Swaps in a minibinder against a DUF4352 domain-containing protein

The target was a DUF4352 domain-containing protein from Spongiactinospora rosea, and the sequence used may represent a single domain of it. Its site was a surface of beta strands and loops, with a helix at one side.

Target sequence: MLDIDLGELVPGHRVVARGLELAAEGAMLHYEFVPGIDHEEEQSKGLFFWYWTLSASDDAGTEYAGNDSGAFASGGGEATHGVRDLGGAVPGTADRLLLGFAPAEGWSPPALWCRQVEVALP

Starting binder, an 86-residue minibinder: RKKILGLRVRDKNGNVIEFPANADGLSDDVISKIFRMLKAVALKIMKEEPNIKKTKADVEVIEQADDYLKLRILIKGKEIVVIVEL

Co-folded model of the target and the binder:
Amino acid sequence: MLDIDLGELVPGHRVVARGLELAAEGAMLHYEFVPGIDHEEEQSKGLFFWYWTLSASDDAGTEYAGNDSGAFASGGGEATHGVRDLGGAVPGTADRLLLGFAPAEGWSPPALWCRQVEVALP
Amino acid sequence: RKKILGLRVRDKNGNVIEFPANADGLSDDVISKIFRMLKAVALKIMKEEPNIKKTKADVEVIEQADDYLKLRILIKGKEIVVIVEL
């Protein structure tokens, strides 16, 4: 569990990194919008489903594809949960993962929203 | 409350398949399992059609049980049925 507040990305909604799912098929970052984003408003925006981009690197030199693949459930309430594909599996020899968070091209957050977060790996 | 699953898969060539599904009643903790299955389907399709560019697919939950979901995927007039273990 990470629980890292990345700040307000969409007016009234902050992004929190929640956890890192490590699987042989590829690693995924679990995150939330807090409070949740209403799905009807989200559908009308199309291009803004992602709002932000994820990049990754590690101390083992792994190539992460740097892509915008992922999924999220949109709906109001306390939170909207999503996942982002890192584009690679984290090798067992890596001790640290560096995650980069930036606004998607064309999206202007209410305030500066660029983060780098280092994660110690098990 | 209704939930909509927004899902996108991009391959290394820049092709994209989007799955604008309406997944009422699904919990947030199944999202990654659905994503992994749909990613596998999308990559297989994009391998068979490497110039697909950007395409939308329809996905519907046609059966929901405690330990699996059955999904029907409609893409470019074709139907694919898959099982996602929960």

Every structure and binding effect described here was computed, and nothing was measured.

The site included a stretch of small target residues, from Ser69 to Ser74, with Met28 and His81 nearby and the acidic Glu21, Asp68 and Asp85 around them. The binder's first strand paired with this stretch through backbone hydrogen bonds, from binder Ile4, Gly6 and Arg8 to target Ser74, Phe72 and Gly70, respectively. Its first helix lay against the neighboring surface. Each mutant was built on, and compared with, the best design so far, called the template. All swaps were in the binder, and the starting design was the first template.

1. Carrying isoleucine in place of Phe35, the binder was predicted to be greatly impaired in binding relative to the template. In the first helix, Phe35 had packed against target Met28, Ser69, Gly70, Ala71 and Asp85. The mutant could not be placed confidently on the target, so its contacts were unknown. A flat ring can lie across a surface of small residues, and the shorter, branched isoleucine probably could not cover the same area despite being hydrophobic. The swap was dropped.

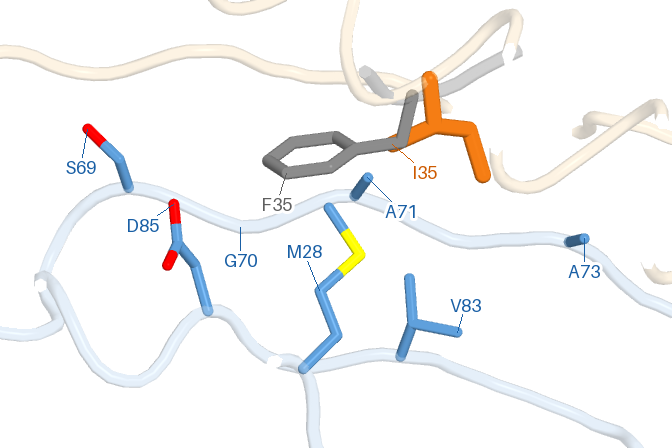
Isoleucine in place of Phe35 near target Met28, Gly70, Ala71 and Asp85, with the old side chain in gray, the new one in orange and target residues in blue. In every panel, a dashed line is a polar contact in that particular model; the description keeps to bonds found in a majority of the models.

2. The computed verdict on aspartate in place of Lys2, together with asparagine in place of Leu5, was sharply reduced binding. Lys2, in the opening loop, had only grazed target Ser74 and Gly75, and Leu5, in the first strand, had only grazed target Ala71, Phe72 and Ala73. No reliable pose emerged, and such faint contacts did not explain the loss. Asparagine may have unsettled the pairing strand, but the charge reversal at position 2 could also have contributed. Neither swap was kept.

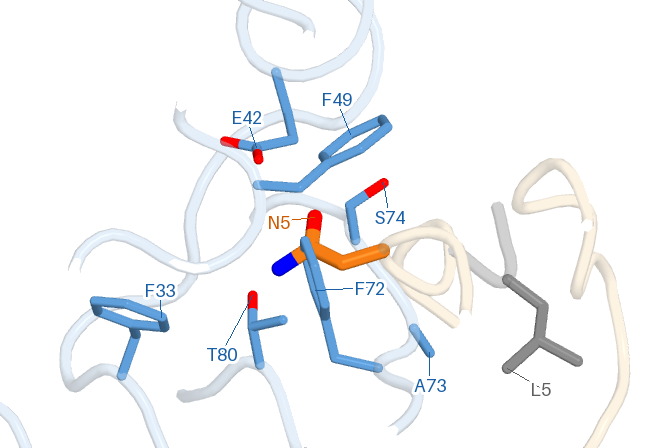
Asparagine in place of Leu5, overlaid on the template's pose, with target residues including Phe72, Ala73 and Ser74.

3. With lysine in place of Arg1 and phenylalanine in place of Leu7, predicted binding came out about equal to the template's. Arg1 had rested on target Gly76, whereas lysine merely brushed target Gly75. In the first strand, phenylalanine packed on target Ala71 as leucine had, its larger ring finding no new partner. Binder Leu5 also took over from binder Lys3 in contacting target Ala73. The template stayed as it was.

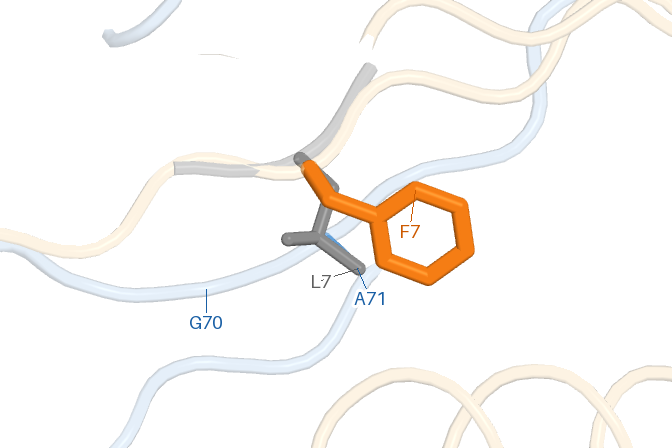
Phenylalanine in place of Leu7, beside target Gly70 and Ala71.

4. For the mutant with serine in place of Ile4, predicted affinity was maintained. Serine gave up the packing against target His39 and Gln43 but preserved the backbone hydrogen bond to target Ser74. Elsewhere, binder Arg1 formed a salt bridge with target Asp38, and binder Leu5 settled against target Ala73. Either these gains offset the loss, or this end of the strand relied mainly on its backbone. Ile4 was retained.

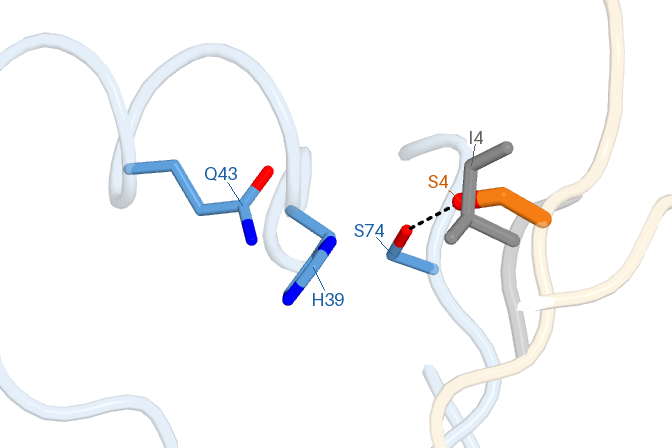
Serine in place of Ile4, with target His39, Gln43 and Ser74.

5. Tryptophan in place of Ile4 probably left the binder holding the target about as tightly, according to the prediction. The large ring packed on target His39, the contact with target Gln43 was lost, and the backbone bond to target Ser74 persisted. That both a small polar residue and a bulky aromatic one were tolerated suggested that the backbone bond mattered more than the side chain. The swap was not carried forward.

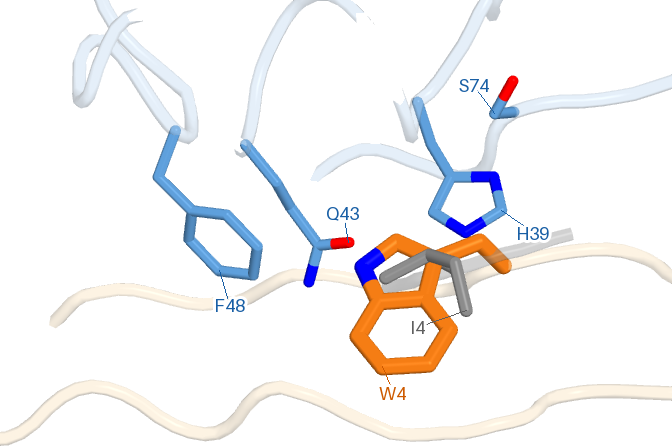
Tryptophan in place of Ile4, with target His39, Gln43, Phe48 and Ser74.

6. The next mutant had asparagine in place of Gly6 and glutamine in place of Phe35, and its modeled binding was severely impaired. Gly6 had paired its backbone with target Phe72, while Phe35 had covered the patch around target Met28 and Ala71. The mutant had no dependable pose. Replacing the ring with a flexible polar chain could have been enough, given mutant 1, although a side chain at position 6 might also have crowded the paired strands. Both swaps were discarded.

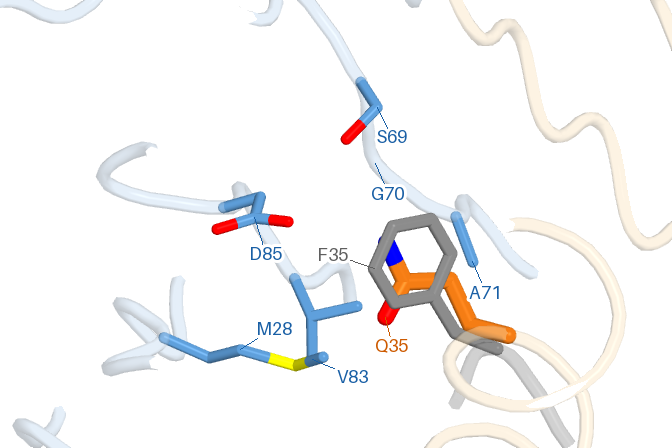
Glutamine in place of Phe35, with target Met28, Ser69, Gly70, Ala71, Val83 and Asp85.

7. Carrying glycine in place of Arg1 and histidine in place of Ser32, the binder was expected to bind far less well than the template. Arg1 had lain against target Gly76, and Ser32, in the first helix, had hydrogen-bonded to target Glu21. The position of the mutant on the target was uncertain. Histidine may have been too bulky where the helix met the target, but its effect could not be separated from the loss of the arginine. The template was unchanged.

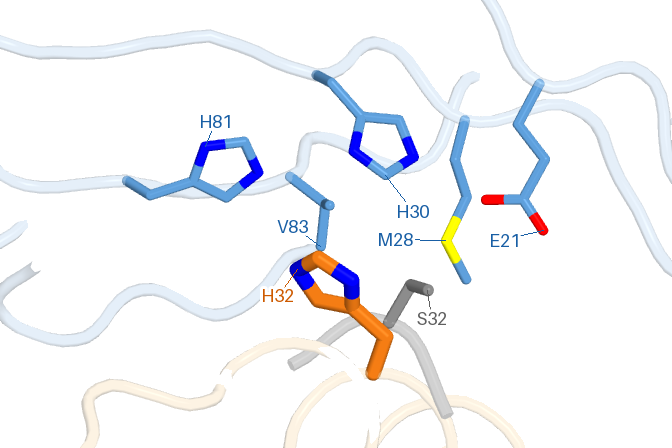
Histidine in place of Ser32, among target Glu21, Met28, His30, His81 and Val83.

8. The verdict on asparagine in place of Ser32, made alone, was much weaker predicted binding. Again there was no trustworthy pose to show what became of the hydrogen bond to target Glu21. Asparagine can donate hydrogen bonds too, so polarity alone did not seem sufficient. Together with the histidine mutant, this suggested that the position needed serine's small size or the particular reach of its hydroxyl. Ser32 stayed.

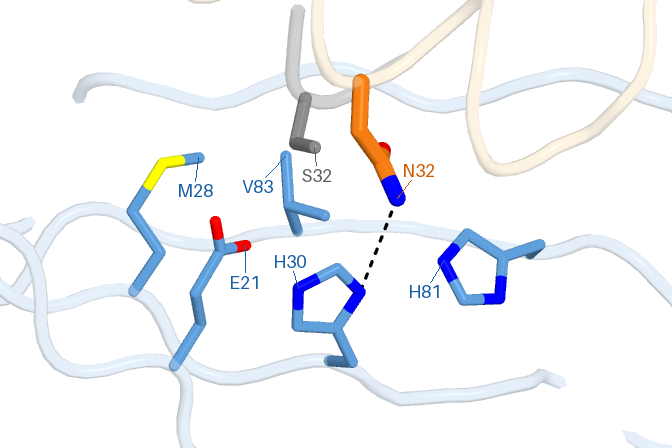
Asparagine in place of Ser32, among target Glu21, Met28, His30, His81 and Val83.

9. With valine in place of Leu7, computed binding came out stronger than for the template. Valine packed on target Ala71 just as leucine had, so the contacts did not account for the gain. Side chains branched at the beta carbon favor strand conformations, and valine may have steadied the segment that paired with the target. This mutant became the template.

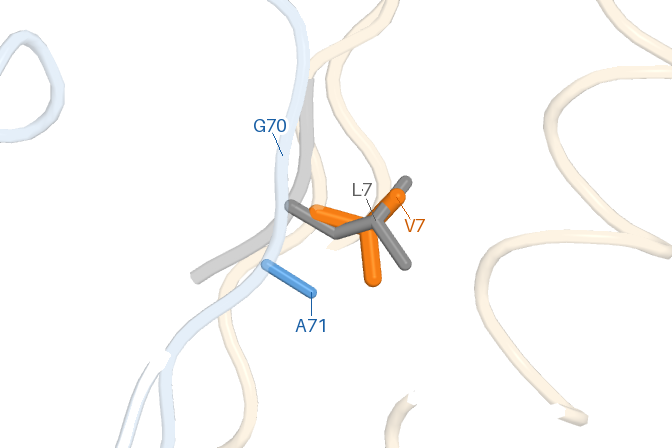
Valine in place of Leu7, beside target Gly70 and Ala71.

10. With serine in place of Arg8, the mutant's predicted affinity decreased steeply. In the template, this first-strand arginine had made a salt bridge with target Asp68 and a backbone hydrogen bond with target Gly70. Serine held no lasting contact, the binder shifted, and binder Arg10 also lost its salt bridge to target Asp68. An unfavorable approach of binder Asp28 to target Glu32 disappeared, without rescuing the mutant. The long, positive side chain seemed to help hold this end of the strand in position, and Arg8 was kept.

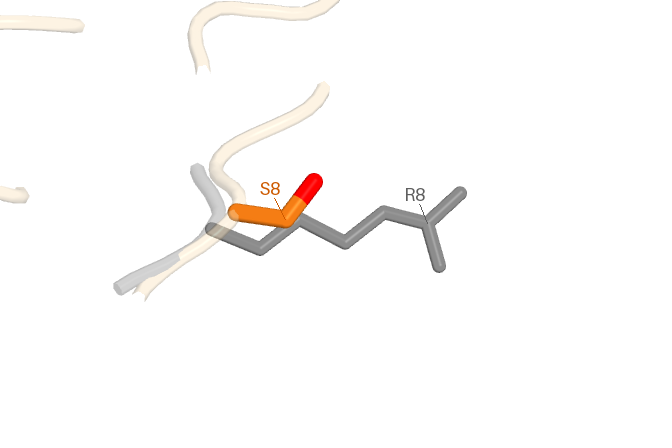
Serine in place of Arg8, with the two binders overlaid and no target residue near enough to be drawn.

11. Methionine in place of Ile4, with isoleucine in place of Val7, probably left the binder gripping the target just as tightly in the model. Methionine did not pack on target His39, but kept the backbone pairing with target Ser74 and added a further backbone-mediated hydrogen bond to it. Isoleucine packed on target Ala71 as valine had. The result was consistent with a permissive position 4 and with beta-branching suiting position 7. Neither swap was adopted.

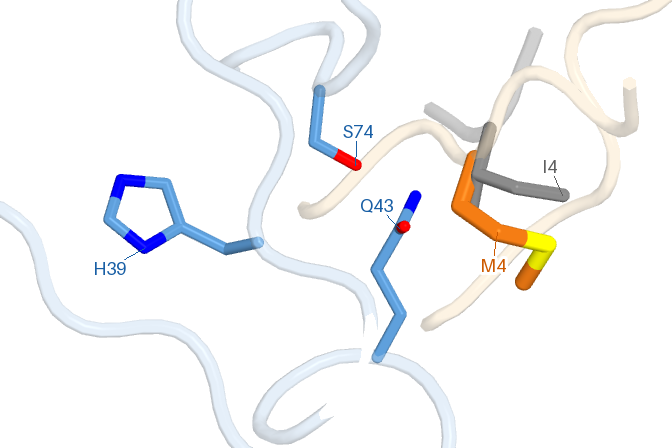
Methionine in place of Ile4, with target His39, Gln43 and Ser74.

12. Modeled here were phenylalanine in place of Arg10 and lysine in place of Arg36, and they appeared to weaken binding greatly. In the first strand, Arg10 had formed a salt bridge with target Asp68 and a backbone hydrogen bond to target Ser69. The binder now took a different pose, with phenylalanine against target Phe49, Trp50, Arg84 and Ser69 through Ala71, and its backbone bonded to target Gly70. On the helix, lysine preserved Arg36's salt bridge to target Glu21 but lost the packing on target Glu25 and Met28 and the hydrogen bond to the backbone of target Gly26. The ring's new contacts may have come at the cost of the original strand pairing, though neither swap was tested alone. Both were dropped.

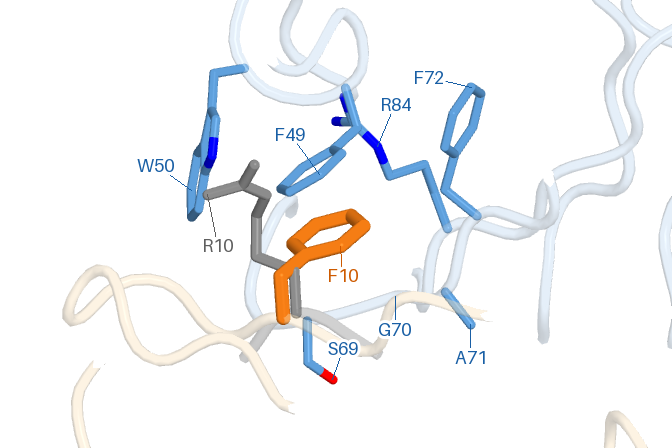
Phenylalanine in place of Arg10, with the two binders overlaid, near target residues including Phe49, Trp50, Gly70 and Arg84.

13. Carrying leucine in place of Arg36, the binder was essentially unchanged in predicted binding. Leucine could make neither the salt bridge to target Glu21 nor the hydrogen bond to target Gly26, but it still packed on target Glu25 and Met28. Binder Phe35 also gained contact with target Val83. Packing, which the lysine in mutant 12 had lacked, thus seemed more important here than charge. Arg36 remained in the template.

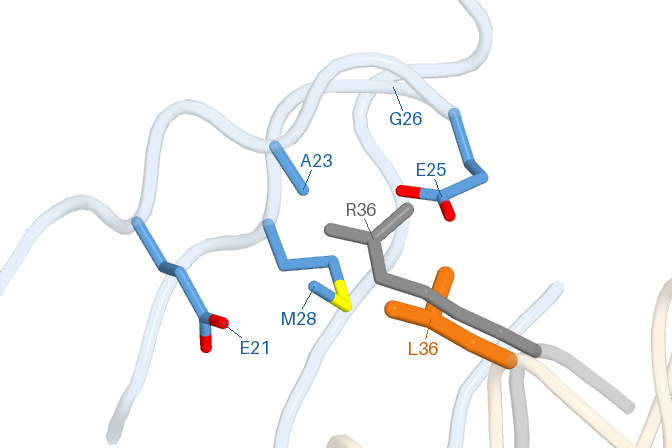
Leucine in place of Arg36, with target Glu21, Ala23, Glu25, Gly26 and Met28.

14. The predicted verdict on lysine in place of Glu18, paired with tyrosine in place of Phe35, was greatly reduced binding. Glu18, in the second strand, had made no consistent contact with the target, whereas Phe35 had been central to the helix's packing. No convincing pose was found. Tyrosine's added hydroxyl may not have fitted the patch between target Met28 and Asp85, in keeping with a need for phenylalanine's exact shape. An indirect effect of the charge reversal could not be excluded, and neither swap was kept.

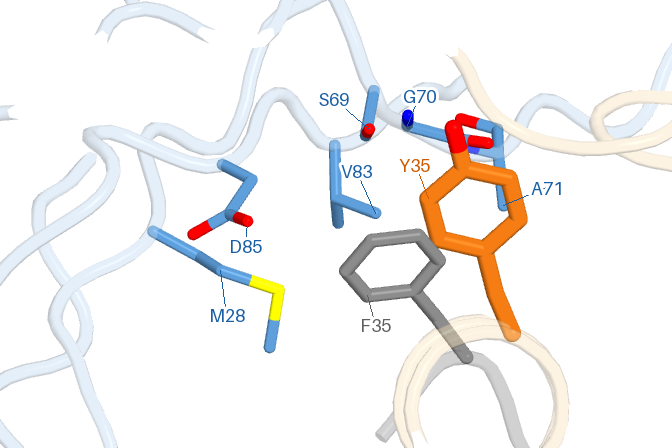
Tyrosine in place of Phe35, overlaid on the template's pose, with target residues including Met28, Gly70, Ala71 and Asp85.

15. With phenylalanine in place of Arg8, modeled binding came out far weaker than for the template. The salt bridge to target Asp68 and the backbone bond to target Gly70 both vanished, and the binder adopted another pose in which the ring had no stable target contact. Since neither serine nor phenylalanine could stand in, arginine's charge and hydrogen bonding probably mattered more than its bulk. The swap was discarded.

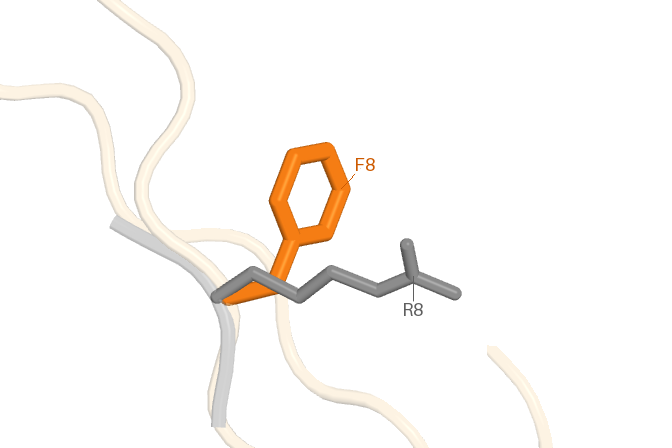
Phenylalanine in place of Arg8, with the two binders overlaid and no target residue within drawing range.

16. For the mutant with leucine in place of Val9 and lysine in place of Ile31, computed affinity fell substantially. Position 9, in the first strand, only skimmed target Ser69 before and after. On the helix, Ile31 had packed on target Ala73, which lysine hardly reached. Binder Asp28 no longer lay close to target Glu32, but this did not compensate. A charged chain was probably a poor match for the nonpolar alanine, although losing a strand-favoring valine may have added to the cost. The template was retained.

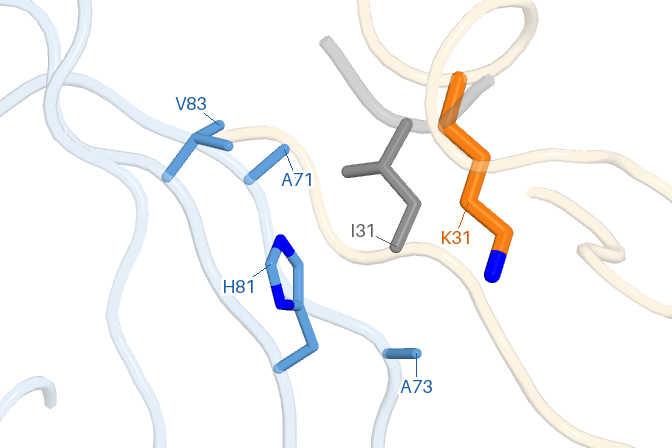
Lysine in place of Ile31, with target Ala71, Ala73, His81 and Val83.

17. Isoleucine in place of Val16, with valine in place of Asp28, probably left the binder holding the target more tightly, as modeled. Position 16, in the second strand, had no regular target contact in either form. On the helix, valine kept Asp28's packing on target His81 while removing the negative charge near target Glu32. Binder Ile31 gained packing on target Ala71 and His81, and binder Phe35 reached target Val83. Relief of the repulsion may have let the helix settle more closely, though a contribution from Ile16 within the binder's fold remained possible. Both swaps were carried forward.

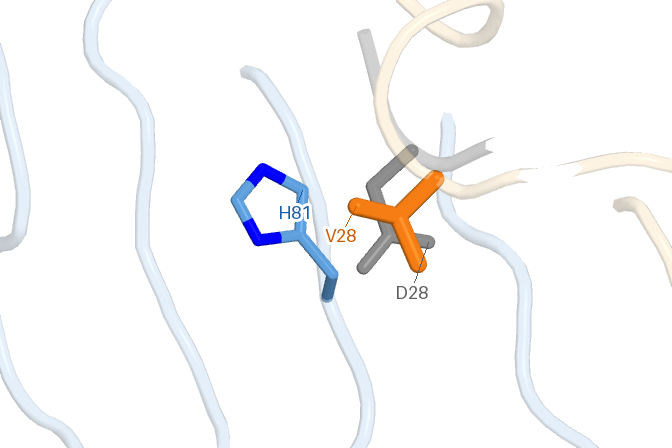
Valine in place of Asp28, beside target His81.

The best design overall was mutant 17, which differed from the start by valine in place of Leu7, isoleucine in place of Val16 and valine in place of Asp28. Its predicted binding was far better than the starting design's, and its interface was modeled with confidence.

Final binder: RKKILGVRVRDKNGNIIEFPANADGLSVDVISKIFRMLKAVALKIMKEEPNIKKTKADVEVIEQADDYLKLRILIKGKEIVVIVEL

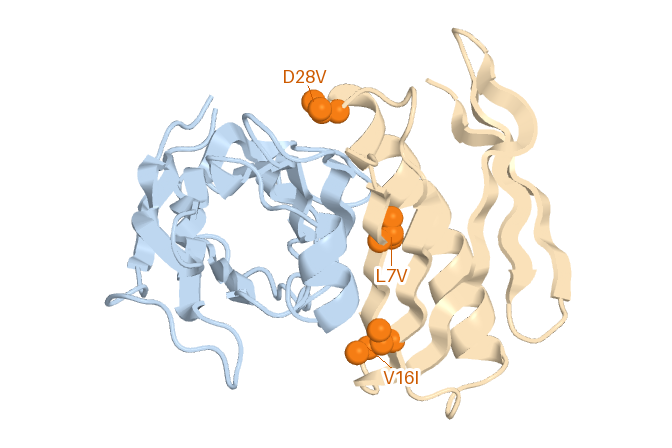
The whole final complex, with the target in pale blue, the binder in pale orange and the side chains that differ from the start as orange spheres.

The predictions favored a binder strand that paired through positions 4, 6 and 8 with target Ser74, Phe72 and Gly70. Position 4 accepted varied side chains, while position 7 did best with a beta-branched hydrophobic residue against target Ala71. Position 8 favored arginine, which in the final model packed on target Trp50 and Asp68 and hydrogen-bonded to the latter's backbone, rather than forming the earlier salt bridge. Gly6 and Arg10 were changed only alongside other swaps, so the case for keeping them was less direct.

On the binder's helix, the predictions favored phenylalanine at 35 over the patch around target Met28, Gly70 and Ala71, and a small serine at 32 facing target Glu21. They also favored, on evidence from paired swaps, nonpolar residues at 28 and 31 against target His81 and Ala73. Position 36 accepted arginine or leucine packing on target Glu25 and Met28, and Lys39, never varied, kept a salt bridge to target Asp85. The changes to avoid were replacing Phe35 or Arg8, enlarging Ser32 and, more tentatively, placing a charge at 31 or an acidic residue near target Glu32.